Engineer: The target is the response regulator of a C4-dicarboxylate transport system from Burkholderiaceae, possibly just one domain, and the design is a 64-residue minibinder.

Target: MPPLRERREDIVALFEHFMLVAAVRYQRPAPILSELQRQALMQRAWPGNVRELRNAADRLVLGVPEGGTRADALDDSTPLKERMEHYERAVIADTLARTGGAVSQAADLLQVGKATLYDKIKRYGL

Starting design: GPPLSAENRRILREFEALYARVAPKLSPHERRFFRRALRFIRDSGDPRKALNILRQFLRRYEAQ

How does it sit?

Analyst: Binder helices 2 and 3 lie against a target helix and the loop after it. On helix 2, Phe33, Ala37 and Phe40 cover target Leu20, while His29 and Arg36 make polar contacts with target Glu16. Helix 3 runs past target Ala23 and Gln27, and both helices meet Ile32 in the target's loop. All structures and binding effects here are computed, and none has been tested experimentally.

Engineer: Binder Phe33 packs against target Glu16, Leu20 and Ile32, and Lys49 against target Gln27. Is Phe33Thr/Lys49Met likely to hurt the interaction?

Analyst: Yes, it likely does, and no reliable pose emerges. Threonine probably covers less hydrophobic surface than the ring, though the pair cannot show which swap is responsible.

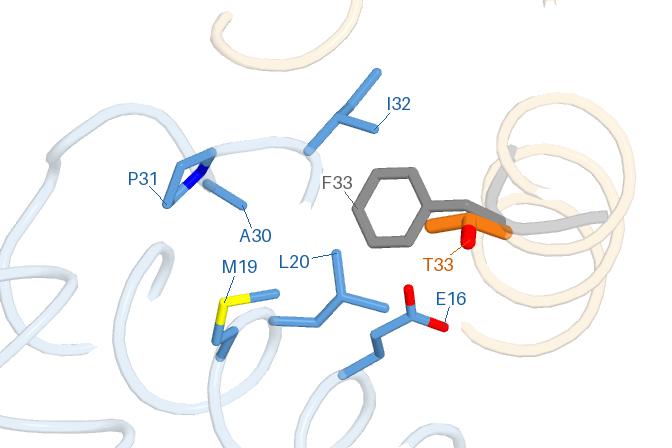
Phe33Thr overlaid on the earlier pose near target Glu16, Leu20 and Ile32, with the old side chain gray, the new one orange and target residues blue. The close-ups each come from a single predicted structure, whose polar contacts are dashed; the text goes by what most predictions agree on, which may be fewer bonds.

Engineer: Does Phe33Gln alone, replacing that same ring, improve recognition?

Analyst: No, predicted recognition worsens, again without a dependable pose. A polar amide seems a poor substitute for a ring spanning target Leu20 and Ile32.

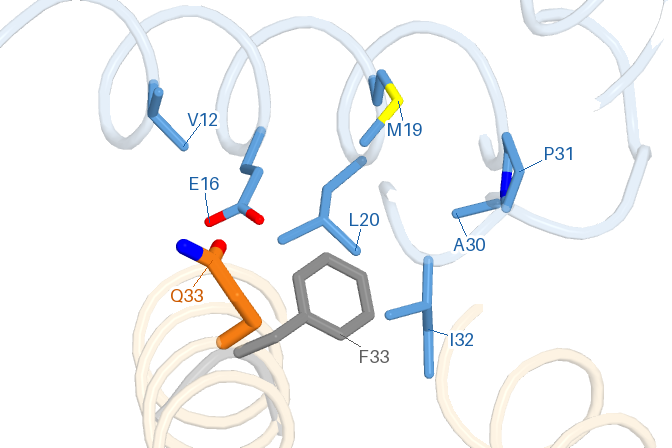
Phe33Gln overlaid on the earlier pose, with target Glu16, Leu20 and Ile32.

Engineer: Binder Glu30 rests against target Ile32. What does Glu30Ile do to the interaction?

Analyst: It is predicted to loosen it. The placement is uncertain, so contacts offer no explanation, but a hydrophobic neighbor alone is apparently no reason to remove a charge.

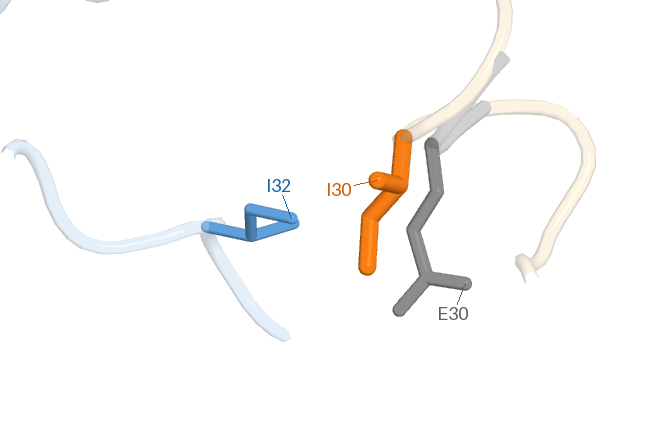
Glu30Ile overlaid on the earlier pose, beside target Ile32.

Engineer: Binder Ala50 only grazes target Val24. With Ala50Met, is binding tightened or loosened?

Analyst: Seemingly neither, in the prediction. With no trustworthy pose, it is unclear whether methionine finds room. The starting design remains the incumbent.

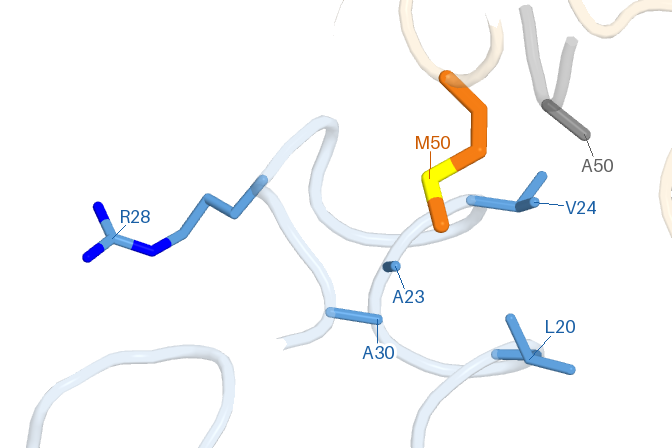
Ala50Met with target Leu20, Ala23 and Val24.

Engineer: Binder Phe57 lies on target Pro31 and Ile32. Estimate whether Phe57Gly improves, impairs or maintains binding.

Analyst: It likely improves it, and this becomes the incumbent. Gly57 hardly reaches target Ile32, but binder Ile53 picks up target Arg28, and binder Leu54 picks up target Leu20. The ring may have been propping helix 3 away from the target.

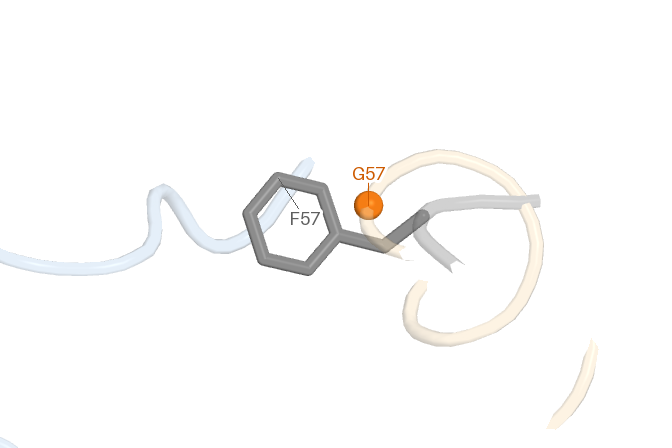
Phe57Gly with the old binder overlaid on the new pose and no target residue close enough to draw.

Engineer: Binder Ile53 now touches target Ala23, Gln27, Arg28 and Pro29. Is Ile53Ala likely to hurt?

Analyst: No, it should help, and it carries forward. Ala53 keeps target Ala23 and forms a backbone-to-backbone hydrogen bond with target Ala30, although binder Ala37 loses target Leu20. A smaller side chain plausibly lets the backbones come close enough to bond.

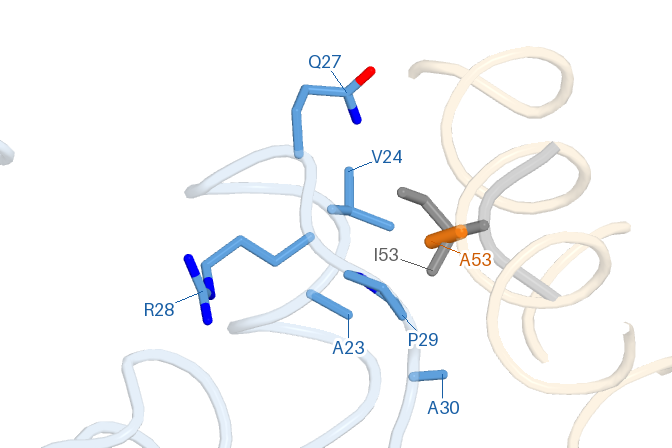
Ile53Ala with target Ala23, Gln27, Arg28, Pro29 and Ala30.

Engineer: Binder Lys49 still leans on target Gln27. Does Lys49Glu improve recognition?

Analyst: No, modeled recognition worsens. Glu49 only brushes target Val24 and Gln27, so it seems to give up lysine's packing without finding a partner for its negative charge.

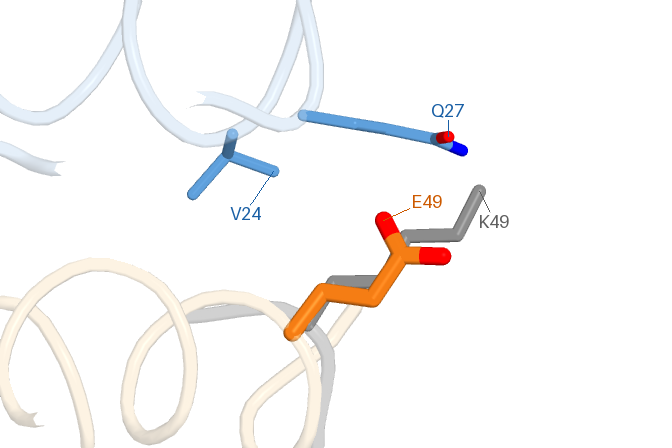
Lys49Glu with target Val24 and Gln27.

Engineer: Binder Ala50 still just skims target Val24. What does Ala50Met do on this incumbent?

Analyst: It loosens the predicted interaction greatly. Met50 packs against target Leu20 and Val24, and binder Ala37 regains Leu20. However, binder Phe40 loses Val24, and binder Ala53 trades target Ala23 and its hydrogen bond for contact with target Pro29. A swap that looked neutral earlier may act as a wedge once helix 3 is trimmed.

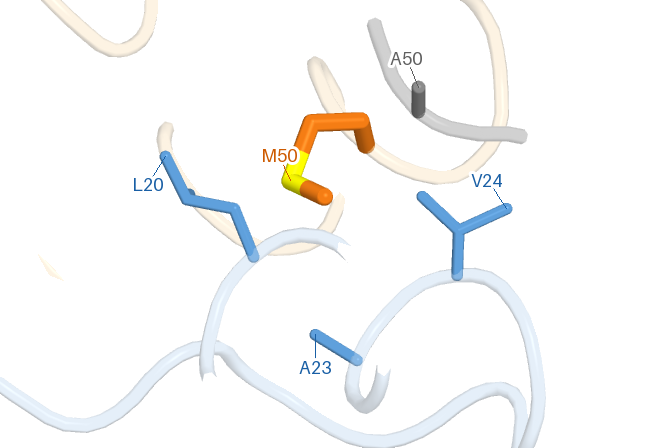
Ala50Met with target Leu20, Ala23 and Val24.

Engineer: Binder Lys49 contacts target Gln27, and Leu54 contacts target Leu20. With Lys49Ala/Leu54Val, is binding tightened or loosened?

Analyst: Tightened, by the look of the model, so both are kept. Ala49 barely reaches target Val24, and Val54 skims target Leu20 and Ala30. Less bulk may help helix 3 settle, but neither swap can take the credit alone.

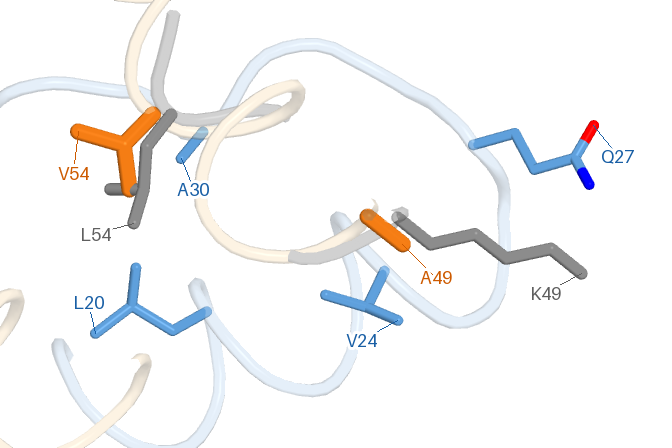
Lys49Ala/Leu54Val with target Leu20, Val24, Gln27 and Ala30.

Engineer: Binder Glu30 sits on target Ile32, and Ala50 is just within reach of target Val24. What is the estimate for Glu30Leu/Ala50Pro?

Analyst: It likely impairs binding severely, leaving no reliable pose. Proline could distort helix 3, and leucine repeats the hydrophobic substitution that fared poorly at binder position 30. Either or both could be responsible.

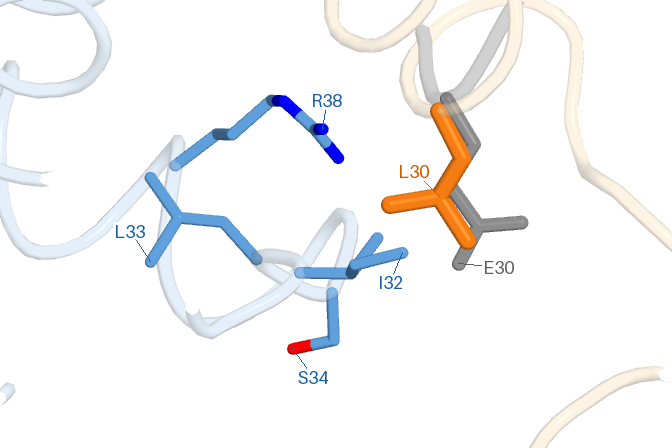
Glu30Leu overlaid on the earlier pose, with target Ile32, Leu33 and Arg38.

Engineer: Binder Ala6 and Ala23 on helix 1 and Leu38 on helix 2 have no consistent target contact. Is Ala6Pro/Ala23Arg/Leu38Tyr likely to hurt?

Analyst: No, it is predicted to help, and all three join the incumbent. The new residues make no stable contact either, so the interface does not explain the gain. An effect on the binder's own fold is possible.

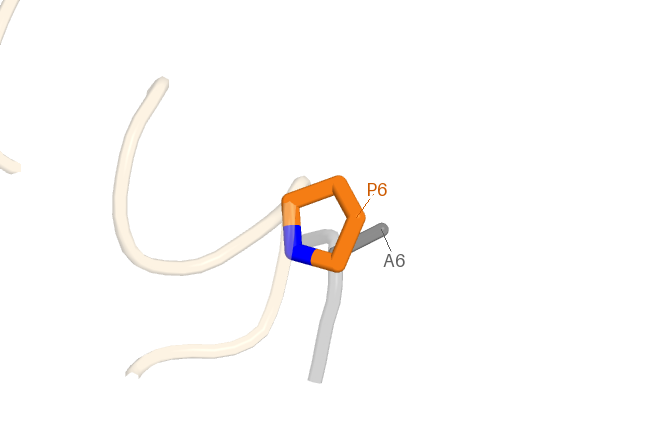
Ala6Pro, with no target residue close enough to draw.

Engineer: Does Ala50Gly, removing the methyl that grazes target Val24, improve recognition?

Analyst: Yes, predicted recognition improves, and the swap stays. Gly50 itself still hardly touches Val24, but binder Ala49 now packs on it, while binder Phe33 and Ala37 regain target Ile32 and Leu20 respectively. Glycine usually costs helix stability, but here a closer fit may outweigh that.

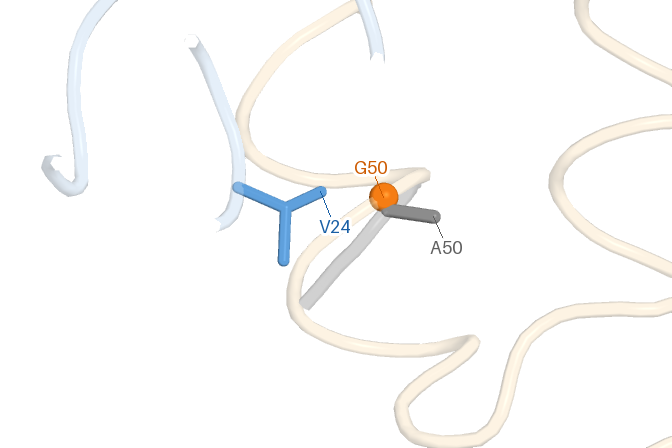
Ala50Gly beside target Val24.

Engineer: Binder Glu30 and Leu58 both touch target Ile32, and Ala49 touches target Val24. What does Glu30Ser/Ala49Lys/Leu58Asp do?

Analyst: It sharply loosens the modeled interaction, and the pose moves. Lys49 keeps Val24, but Ser30 and Asp58 only brush Ile32. A close approach between the positive charges of binder Arg60 and target Arg28 disappears, without rescuing the design. Weaker packing around Ile32 is a plausible cause, though the swaps cannot be separated.

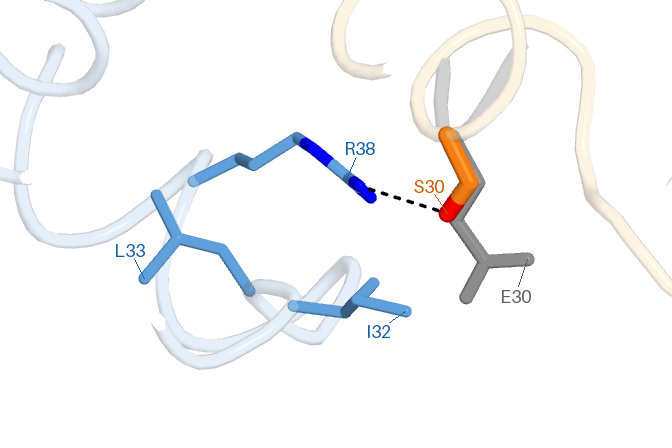
Glu30Ser with target Ile32, Leu33 and Arg38.

Engineer: Binder Ala53 packs on target Ala23 and hydrogen-bonds to target Ala30. With Ala53Gly, is binding tightened or loosened?

Analyst: Loosened, going by the prediction. The backbone bond survives, and binder His29 gains a hydrogen bond to target Glu16, but the Ala23 packing goes. Binder Phe33 also loses target Ile32, and binder Gln56 loses target Pro29. Alanine seems the best size tried here, allowing a close approach while still filling space.

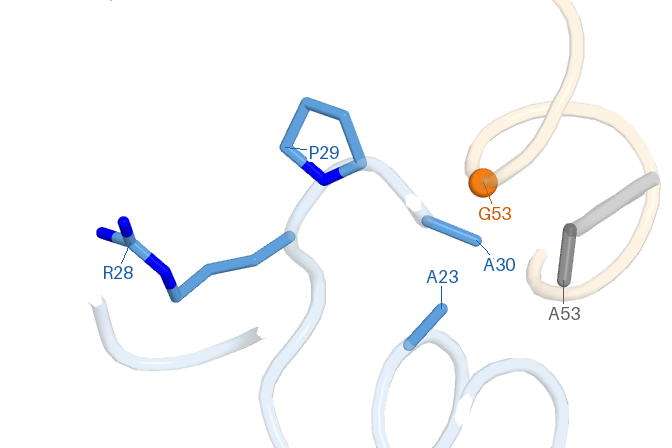
Ala53Gly with target Ala23, Arg28, Pro29 and Ala30.

Engineer: Binder Glu30 still rests on target Ile32. Estimate the effect of Glu30Asp.

Analyst: It likely impairs binding. Asp30 forms a salt bridge with target Arg38 but no longer packs on Ile32, and an exposed ion pair may not repay that loss. Glutamate's combination of reach and polarity may be what suits this spot.

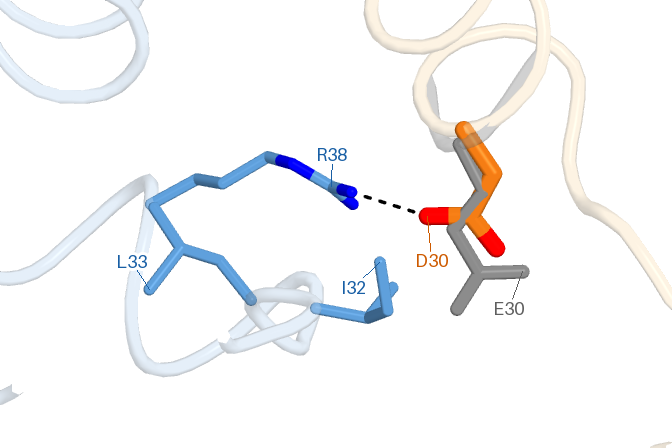
Glu30Asp with the old binder overlaid on the new pose, near target Ile32, Leu33 and Arg38.

Engineer: Binder Ala49 touches target Val24, Ala53 meets target Ala23 and Ala30, and Tyr61 lies on target Ile32. Is Ala49Val/Ala53Gly/Tyr61Ile likely to hurt?

Analyst: Yes, the predicted damage is large. Ile61 keeps Ile32, but Val49 moves to target Gln27, and Gly53 only skims the loop, without the backbone bond. Binder Arg36 and Gln56 lose target Ala13 and Pro29 respectively. Ala53Gly is already unfavorable alone, and the other swaps may compound it.

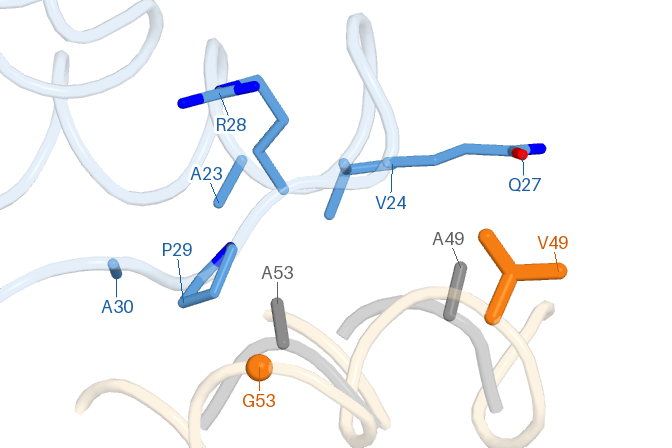
Ala49Val/Ala53Gly with target Ala23, Val24, Gln27, Pro29 and Ala30.

Engineer: Binder Gly57 lightly touches target Pro29, Ala30 and Ile32. Does Gly57Phe improve recognition?

Analyst: No, computed recognition becomes far worse. The restored ring packs along the target loop from Pro29 to Ile32, while binder Arg60 loses target Pro29. This supports the idea that the ring holds helix 3 away, however extensive its own contacts look.

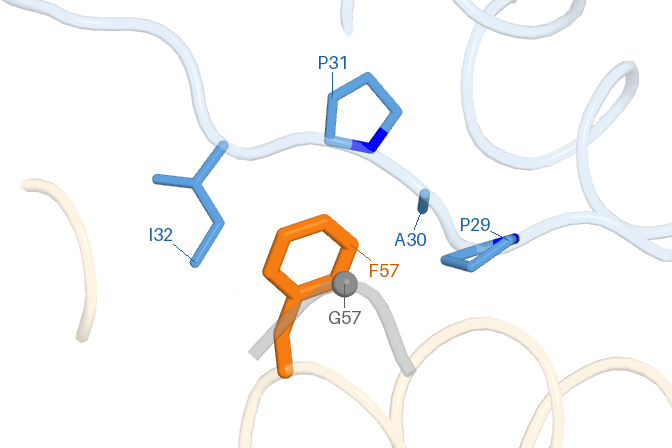
Gly57Phe with target Pro29, Ala30, Pro31 and Ile32.

Engineer: Binder Leu58 packs against target Ile32. What does Leu58Tyr do?

Analyst: Nothing notable is predicted, so the incumbent stays. Tyr58 also packs on Ile32, suggesting that this position has room for either large side chain.

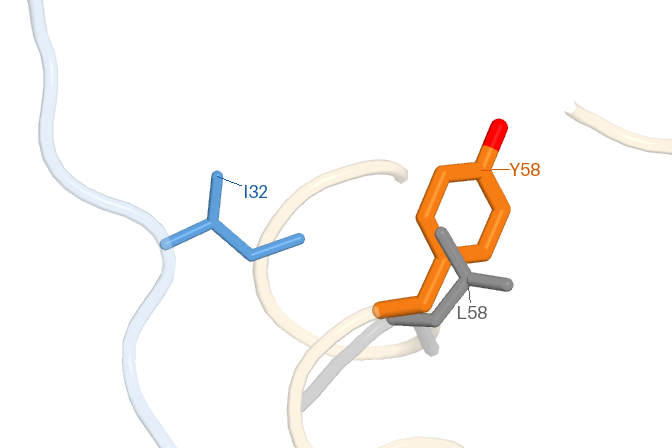
Leu58Tyr with the old binder overlaid on the new pose, beside target Ile32.

Engineer: Binder Gly50 grazes target Val24, and Tyr61 rests on target Ile32. With Gly50Tyr/Tyr61Gln, is binding tightened or loosened?

Analyst: Much loosened in the model, with a shifted pose. Gln61 keeps Ile32, and Tyr50 packs on target Leu20 and Val24, but binder Phe40 loses Val24 and binder Phe33 loses Ile32. That resembles the wedging suspected for methionine at position 50, although Tyr61Gln may contribute.

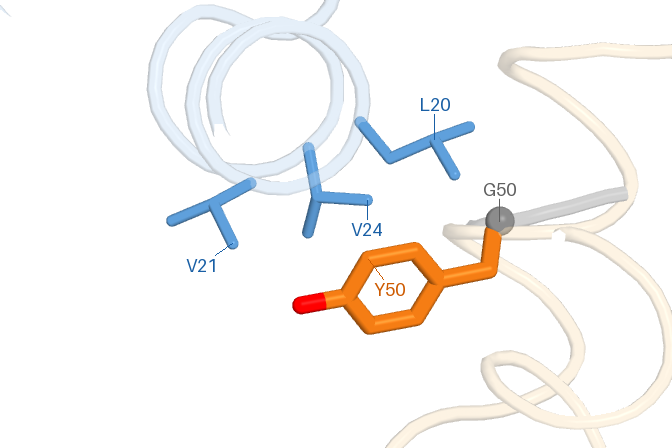
Gly50Tyr with target Leu20, Val21 and Val24.

Engineer: Which design comes out best overall?

Analyst: The incumbent, carrying Ala6Pro/Ala23Arg/Leu38Tyr/Lys49Ala/Ala50Gly/Ile53Ala/Leu54Val/Phe57Gly. It is predicted to bind far better than the start, and its interface is modeled with confidence.

Final design: GPPLSPENRRILREFEALYARVRPKLSPHERRFFRRAYRFIRDSGDPRAGLNAVRQGLRRYEAQ

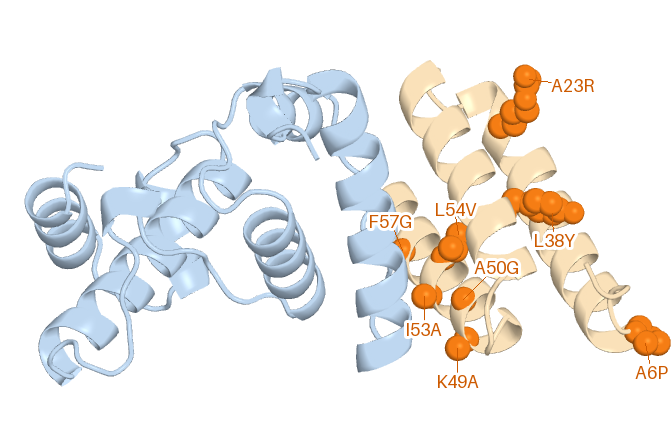
The whole final complex, with the target pale blue, the binder pale orange and side chains that differ from the start as orange spheres.

Engineer: What does this target want from a binder?

Analyst: The predictions favor hydrophobic coverage from helix 2 and a low profile on helix 3. Binder Phe33 spans target Glu16, Leu20 and Ile32. Binder Phe40 covers target His17, Leu20, Val21 and Val24, and binder Arg36 forms a salt bridge with Glu16, though neither of those binder positions is varied here. Around target Ile32, the favored binder has Glu30, Phe34, Tyr61 and leucine or tyrosine at 58.

On helix 3, the models prefer glycine at 50 and 57 and alanine at 53, whose backbone bonds to target Ala30. Ala49 and Val54 are favored as a pair. The predictions argue against a polar residue at binder position 33, shorter or hydrophobic replacements at 30, glutamate at 49 and glycine at 53. Above all, they argue against bulk at 50 or 57 in the trimmed helix, where a large side chain gains contacts of its own but appears to spoil the surrounding fit.